# A nanobody against the loops of a bacterial carboxylesterase-family protein

The surface this nanobody covers is made mostly of loops, where hydrophobic side chains lie beside exposed backbone. It belongs to a bacterial phospholipase/carboxylesterase/thioesterase domain-containing protein. Every structure and every effect on binding described here comes from computation, not experiment.

Target sequence: MSKIVNGASLQPRSGNAPKKIVLLLHGFGSSGTDMISLAPQWQEALPDTLFLAPHAPQRCSMMGAGYQWWGLSGFAPSALAAGAASAAPAIDAFIDRKLAQYELTEADLALVGFSQGTMMALHVGLRRPRAVAAIVGYSGMLAGTLGLAHDASPKPPVLLVHGTADPVVPIAALHMSESDLKRLGVDVTTHVSYGVGHSVDPVGLRLGRDFIAEAFARLS

Starting nanobody: QVQLVETGGGLVQPGGSLKLSCAASGSISNLFSMGWYRQAPGKQRELVATMYSDGSTYSEDSVKGRFTISRDNAKNTVYLQMNSLKPEDTAVYYCNAVVKRRGFIDYWGQGTQVTVSS

Structure prediction before any mutation:
Amino acid sequence: MSKIVNGASLQPRSGNAPKKIVLLLHGFGSSGTDMISLAPQWQEALPDTLFLAPHAPQRCSMMGAGYQWWGLSGFAPSALAAGAASAAPAIDAFIDRKLAQYELTEADLALVGFSQGTMMALHVGLRRPRAVAAIVGYSGMLAGTLGLAHDASPKPPVLLVHGTADPVVPIAALHMSESDLKRLGVDVTTHVSYGVGHSVDPVGLRLGRDFIAEAFARLS
Amino acid sequence: QVQLVETGGGLVQPGGSLKLSCAASGSISNLFSMGWYRQAPGKQRELVATMYSDGSTYSEDSVKGRFTISRDNAKNTVYLQMNSLKPEDTAVYYCNAVVKRRGFIDYWGQGTQVTVSS
């Protein structure tokens, strides 16, 4: 089993021990160092939050210094499900260690993903033994529903944000994910960013921040 | 860099057929997808069909059953066979390629006009 051994983090702005954790999961061929760049923009609204952006445990052999959760080759449903399932144990172990380290629970944890990282945030977050506070997914999709059930699965609130011009993950993936999540009884909110490609626009970033802040306040 | 050249556009009567072709030139290693988008006057660019390196495809509902995407990997060329064309298919059709390179990098062609009119 591959392990998460390093990445980037941003300590709580308050200087206190973390009361909350936001876990940031990067996309294919990217890194925790890239993904942590979201955190400074959110710290004023989340001053007691530790932001963690691990590197995925696999090196991407492409030109440059990137990481991957699994080797992404397209969106065949069985391949996505198998890839997410293969990568999930490393993320679960990382979450378990961090929650134990800071004496926190899933109610103090929010998951944020981009692209392949959204597939991981949804896969892991919907399968935790207790509901996480929130899941925010950018430019990604649900990688299958195996093992999820309307009556048995945890139901964290989910925000999905997607650009209409995304050439990597087509906007239809947002609508398919929304449909599946609703069928599973998950409270899902979507935002469509018109004219945006495979990226996060300023509105989408603010919506993610506010979604997490509201979720943490509700559970406090 | 990667250049994409579309061919096969033109004027056709309703019910007719066209086959679009897009050839990629330059350094196109680690291809993730190639596909087609279209933009009608005053509308946003929209996905028509795309094919991923694992062979999976996705297409817009309005073209399913009428348009078929195919690929010649040896030539880095993607095709869009368009049958039963309707006036609403009138648009500039753009080729798109996505490569895996420090994440994803996308490339676009200049577009080819398809006009469906009597």

Residues are numbered sequentially along each chain, not by an antibody scheme. The binder's CDR1 and CDR2 meet the target's Leu72–Ala76 loop, while CDR3 spans target Phe28, Met62, Pro167 and Val168. Each round edits the reference, the best design so far, which is initially the starting nanobody.

## Round 1

Arg102Gly removes a CDR3 side chain that only grazes target Gly29 and Met63–Ala65. The predicted effect on binding is essentially nil, and the reference stands. Glycine brushes target Gly29 and Ser30; the arginine apparently contributes little.

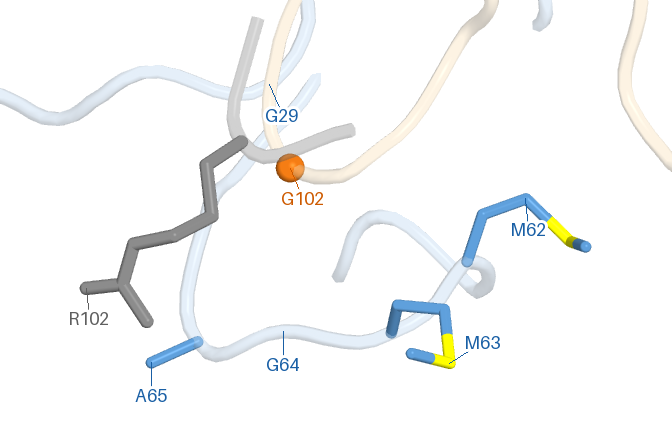
Arg102Gly near target Gly29 and Met62–Ala65, with the old side chain gray, the new one orange and target residues blue. These views use one predicted model apiece and draw its polar contacts as dashes; the text counts only contacts that most of the models share.

## Round 2

Phe32Tyr adds a hydroxyl to the CDR1 ring lying against target Leu72–Phe75. As a result, predicted affinity is lost, and the edit is dropped. Tyrosine reaches target Val168 but leaves Leu72 and Phe75, and binder Ser53 and Asp54 each lose a hydrogen bond to that loop. The hydroxyl probably unseats the ring.

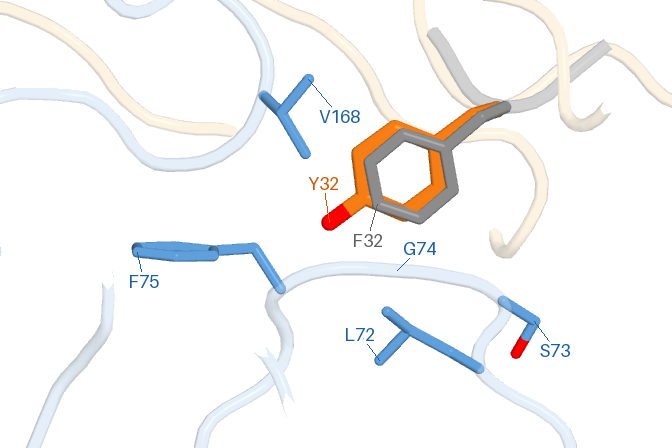
Phe32Tyr with target Leu72–Phe75 and Val168.

## Round 3

Phe32Thr, Lys100Ile and Arg102Phe replace that ring, the peripheral arginine, and a lysine that lies against target Phe28 and Met62 and hydrogen-bonds to the Leu72 backbone. The computed verdict on binding is much worse, and the reference stays. No reliable complex emerges. Losing the ring or the lysine's bond could be responsible.

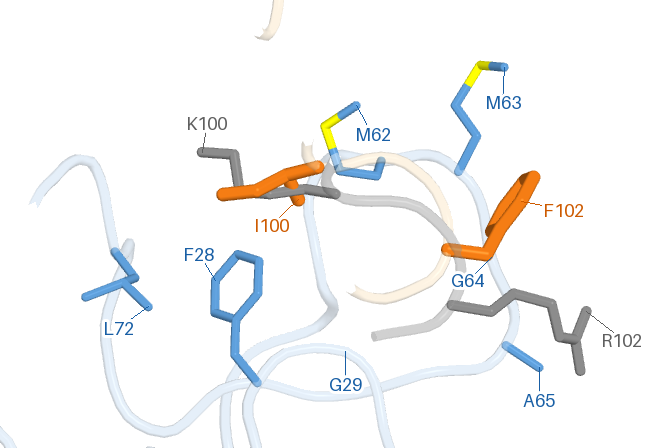
Arg102Phe and Lys100Ile with target Phe28, Gly29, Met62–Ala65 and Leu72.

## Round 4

Ser53Arg, Tyr58Ser and Gly103Met come together. The serine and glycine hydrogen-bond to the backbone of target Ser73 and Gly29, respectively; the tyrosine covers target Pro170 and Ala172. Judged against the reference, the trio weakens predicted binding and is discarded.

Arg53 reaches target Met62, but Ser58 scarcely meets Pro170, and Met103 finds no lasting partner. Binder Lys100 shifts its hydrogen bond from target Leu72 to Phe28, suggesting a displaced CDR3.

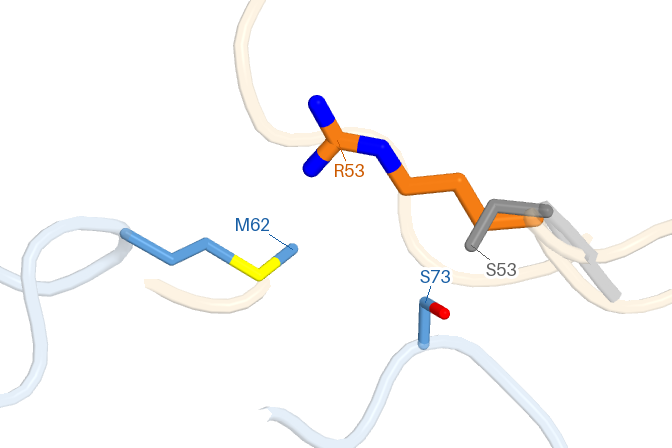
Ser53Arg with target Met62 and Ser73.

## Round 5

Phe104Ser removes the CDR3 ring that contacts target Phe28 and Val168. Swapped into the reference, it sharply impairs predicted binding and is not kept. The binder has no dependable placement, probably because a small polar side chain cannot bridge these hydrophobic residues.

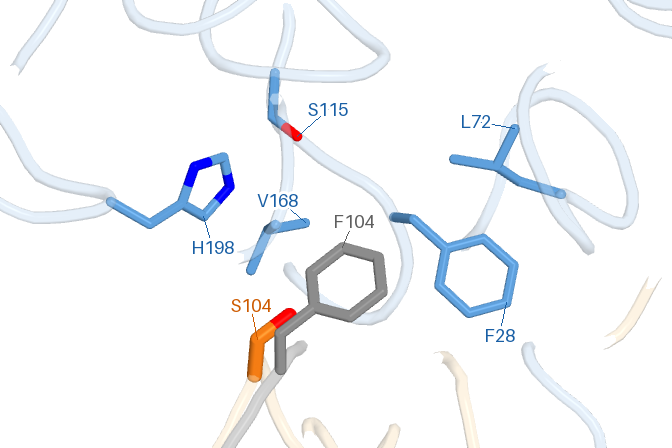
Phe104Ser with target Phe28, Leu72, Ser115, Val168 and His198.

## Round 6

Tyr52Phe, Ser53Phe and Arg102Gly alter a ring on target Gly74 and Phe75, the serine bonded to target Ser73, and the peripheral arginine. Predicted binding moves upward, and this becomes the reference.

Phe52 additionally reaches target Pro170, Phe53 trades hydrogen bonds for packing on Ser73, and binder Tyr37 gains a hydrogen bond to the target's Asp166 backbone. Since Arg102Gly alone was neutral, the CDR2 edits are the likelier cause.

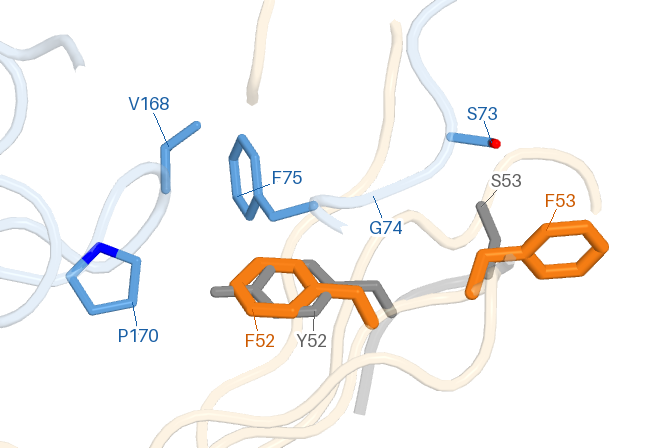
Tyr52Phe and Ser53Phe with target Ser73–Phe75, Val168 and Pro170.

## Round 7

Tyr58Val shortens a side chain now touching target Phe75, Pro170, Ala172 and Met176. Asn96Val and Gly103Thr replace residues that skim target Pro167 and Phe28–Gly29, respectively. Together they gain predicted affinity, and all are carried forward.

Val58 makes little contact, but Val96 settles on target Pro167 and Thr103 on Gly29 and Ser30. Closer CDR3 packing may outweigh the lost ring.

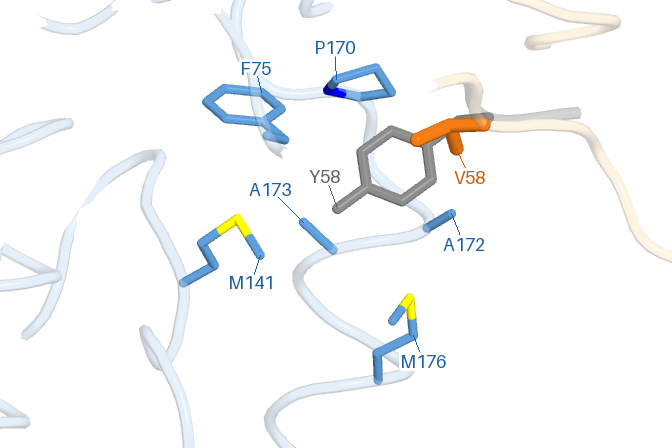
Tyr58Val with target Phe75, Pro170, Ala172 and Met176.

## Round 8

Asn30Leu and Arg101Phe replace contacts with target Met62 and Met63, while Gly102Phe adds a ring where glycine skims target Phe28, Gly29 and Cys60. Modelled binding is greatly worsened, so the reference holds. No convincing complex forms; the added bulk may crowd this edge.

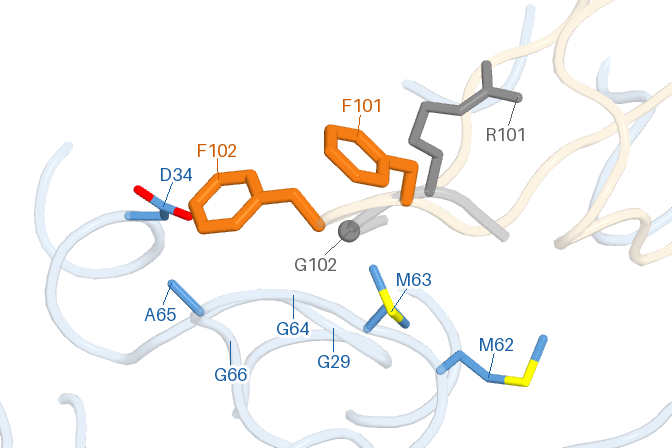
Gly102Phe and Arg101Phe with target Gly29, Asp34 and Met62–Gly66.

## Round 9

Val98Ile, Lys100Trp and Thr103Leu enlarge or reshape the contacts with target Pro167–Val168, Phe28 and Leu72, and Gly29–Ser30, respectively. Compared with the reference, they greatly diminish predicted binding and are set aside. The binding geometry is uncertain. Crowding and loss of the lysine's hydrogen bond are both plausible causes.

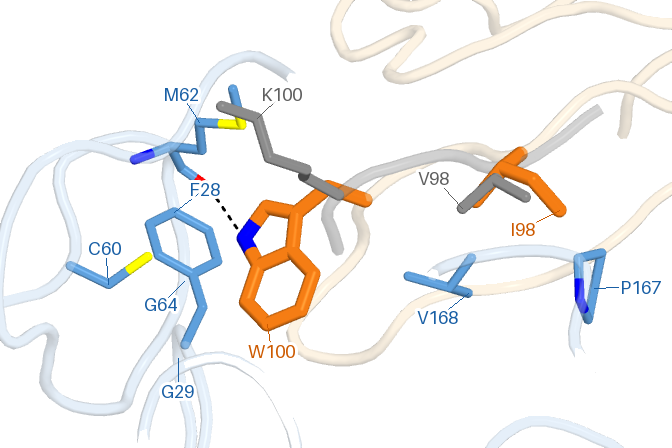
Lys100Trp and Val98Ile with target Phe28, Gly29, Met62, Pro167 and Val168.

## Round 10

Ser33Ala, Arg101Gly and Asp106Lys change residues that respectively graze target Pro167, rest on Met63 and rest on Pro167. Placed in the reference, they severely impair computed binding, and none is retained.

Ala33 loses steady contact and Gly101 barely reaches target Met63, while Lys106 touches both Pro167 and Val168. These modest shifts do not explain so large a loss; charge reversal or loop flexibility may contribute.

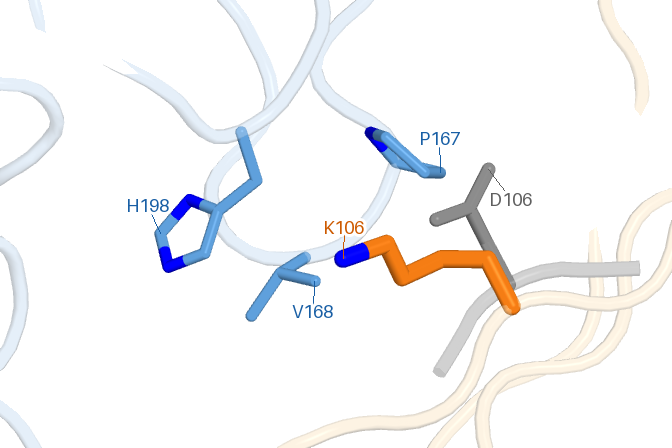
Asp106Lys with target Pro167, Val168 and His198.

## Round 11

Asp54Ser shortens a residue hydrogen-bonded to the target backbone at Ser73, Phe75 and Ala76. Lys100His replaces the link to target Phe28 and Leu72, and Phe104Leu the ring against Phe28, Leu72 and Val168. Predicted binding falls steeply, leaving the reference unchanged. No trustworthy pose results, perhaps because several anchors change at once.

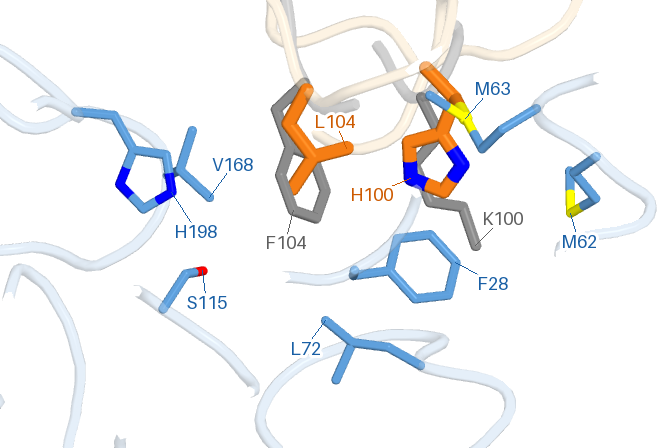
Lys100His and Phe104Leu with target Phe28, Leu72, Val168 and His198.

## Round 12

Val96Asn restores the original residue where valine sits on target Pro167. Predicted affinity declines as a result, and valine stays. Asparagine only brushes the proline, and binder Asn30 loses target Met62. A nonpolar side chain appears to suit the proline ring, so Val96 probably contributed in round 7.

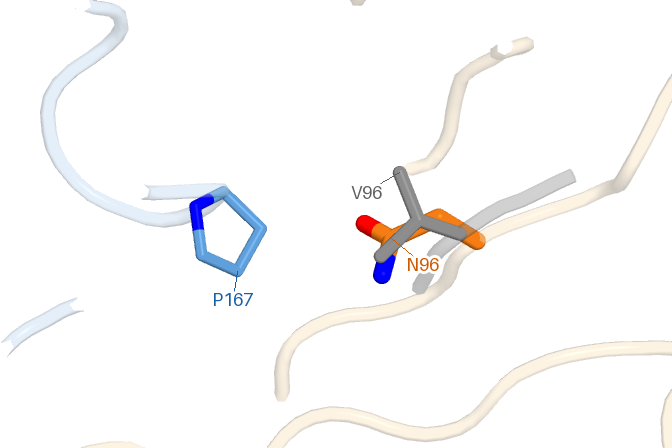
Val96Asn with target Pro167.

## Round 13

Phe32Trp enlarges the ring on target Leu72–Phe75. The verdict is improved predicted binding, and the variant becomes the reference.

Tryptophan keeps target Leu72, Gly74 and Phe75, while packing on Val168 and hydrogen-bonding to its backbone. Unlike tyrosine, it spans both loops without releasing Leu72 and Phe75. That likely compensates for the contacts lost between binder Asp54 and target Ser73, and between binder Asn30 and target Met62.

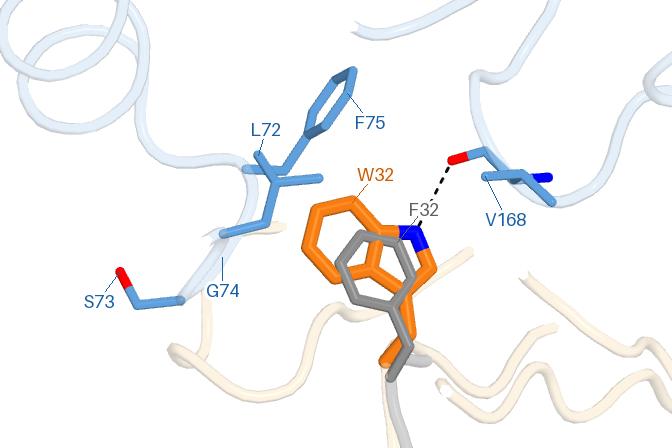
Phe32Trp with target Leu72–Phe75 and Val168.

## Round 14

Phe52Tyr returns a hydroxyl to the ring touching target Phe75 and Pro170. Judged against the reference, it reduces predicted binding, so phenylalanine remains. Tyrosine gains a hydrogen bond to the target's Val168 backbone but loses Pro170. The bond apparently does not repay the lost packing and the cost of burying a hydroxyl.

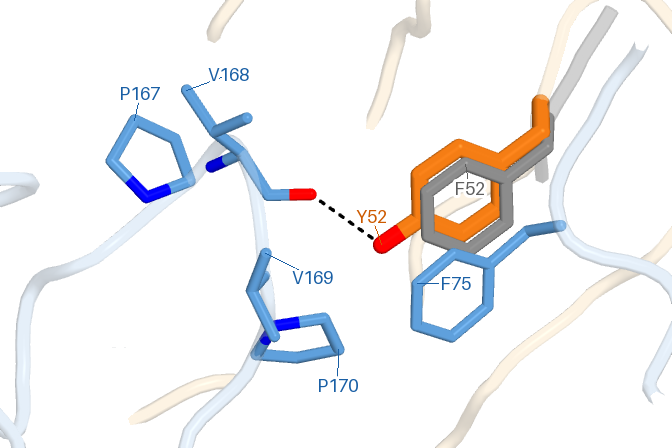
Phe52Tyr with target Phe75 and Pro167–Pro170.

## Round 15

Trp32Glu, Val96Ala and Gly102Glu alter the ring between target Leu72–Phe75 and Val168, the valine on Pro167, and the glycine near Gly29. Swapped in, they drastically impair predicted binding and are abandoned. No credible complex is found. A charge among hydrophobic neighbors at binder position 32 is a likely, though unisolated, cause.

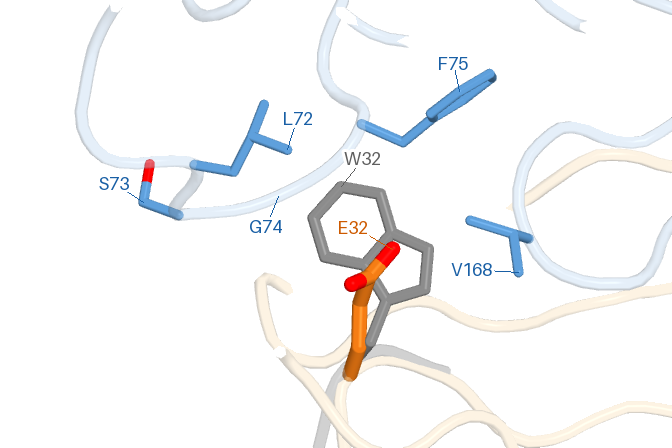
Trp32Glu, laid onto the earlier design's pose, with target Leu72–Phe75 and Val168.

## Round 16

Phe52Val, Lys100Val and Phe104Tyr change the residues touching target Phe75 and Pro170; Phe28 and Leu72; and Phe28, Leu72 and Val168, respectively. Predicted binding moves sharply downward, and the reference is retained.

Val52 loses target Pro170, Val100 moves to Met62 and Met63, and Tyr104 meets Met63, Val168 and His198. Neither CDR3 residue now holds target Phe28 or Leu72, which may account for much of the loss.

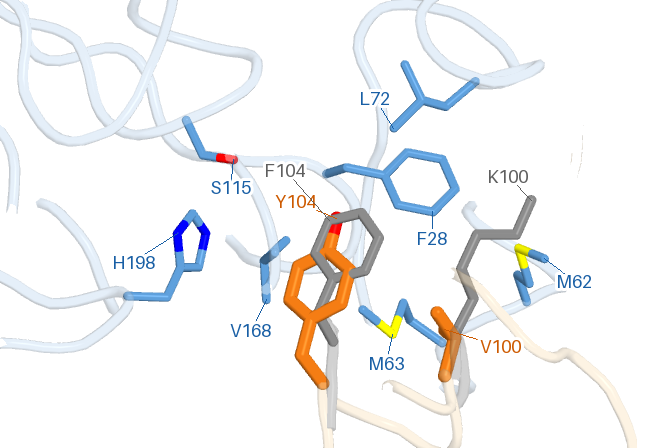
Phe104Tyr and Lys100Val with target Phe28, Met62, Met63, Leu72, Val168 and His198.

## Round 17

Trp32Phe shrinks the ring reaching target Val168, while Gly102Asn and Thr103Arg enlarge residues near target Gly29 and on Gly29–Ser30, respectively. Much predicted affinity is lost, and the edits are dropped.

Phe32 regains target Ser73 but gives up Val168, Asn102 merely skims Gly29, and Arg103 has no stable contact. Undoing round 13 probably explains part of the decline, and the lost threonine packing may add to it.

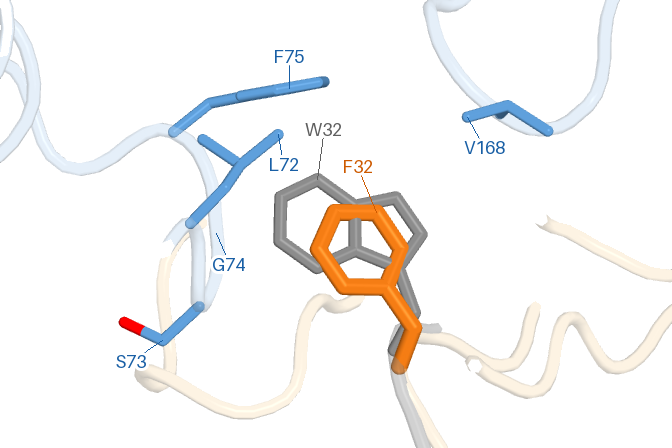
Trp32Phe with target Leu72–Phe75 and Val168.

## The final design

The best design is the round 13 reference, predicted to bind far better than the start, with a confidently modelled interface. It carries Phe32Trp, Tyr52Phe, Ser53Phe, Tyr58Val, Asn96Val, Arg102Gly and Gly103Thr.

Final sequence: QVQLVETGGGLVQPGGSLKLSCAASGSISNLWSMGWYRQAPGKQRELVATMFFDGSTVSEDSVKGRFTISRDNAKNTVYLQMNSLKPEDTAVYYCVAVVKRGTFIDYWGQGTQVTVSS

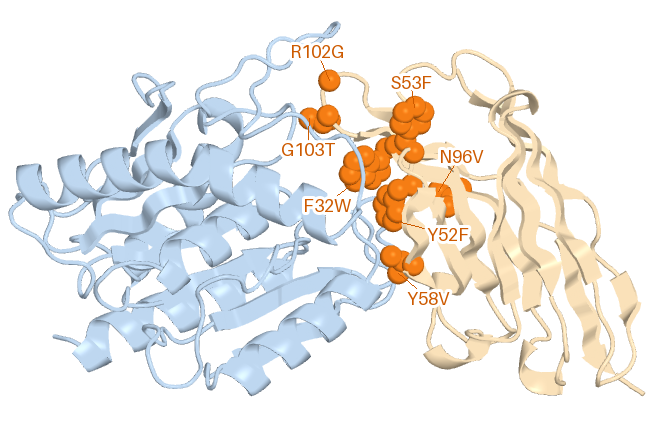
The final complex, with the target pale blue, the binder pale orange and side chains differing from the start as orange spheres.

## What this target wants

The predictions favor hydrophobic packing supported by hydrogen bonds to the target's backbone. Single edits give the clearest evidence: binder Trp32 joining the target's Leu72–Phe75 loop to Val168, Phe52 against target Phe75 and Pro170, Val96 on target Pro167, and Phe104 against target Phe28, Leu72 and Val168.

Combined edits suggest, less firmly, keeping binder Lys100 and Asp54 for their bonds to the target's Leu72–Ala76 backbone, and a compact threonine at 103. Binder position 102 needs no side chain.

The predictions disfavor tyrosine at binder positions 32 and 52, asparagine at 96, serine at 104, and several bulky CDR3 replacements at once. An added hydrogen bond looks most useful here when the surrounding hydrophobic packing survives.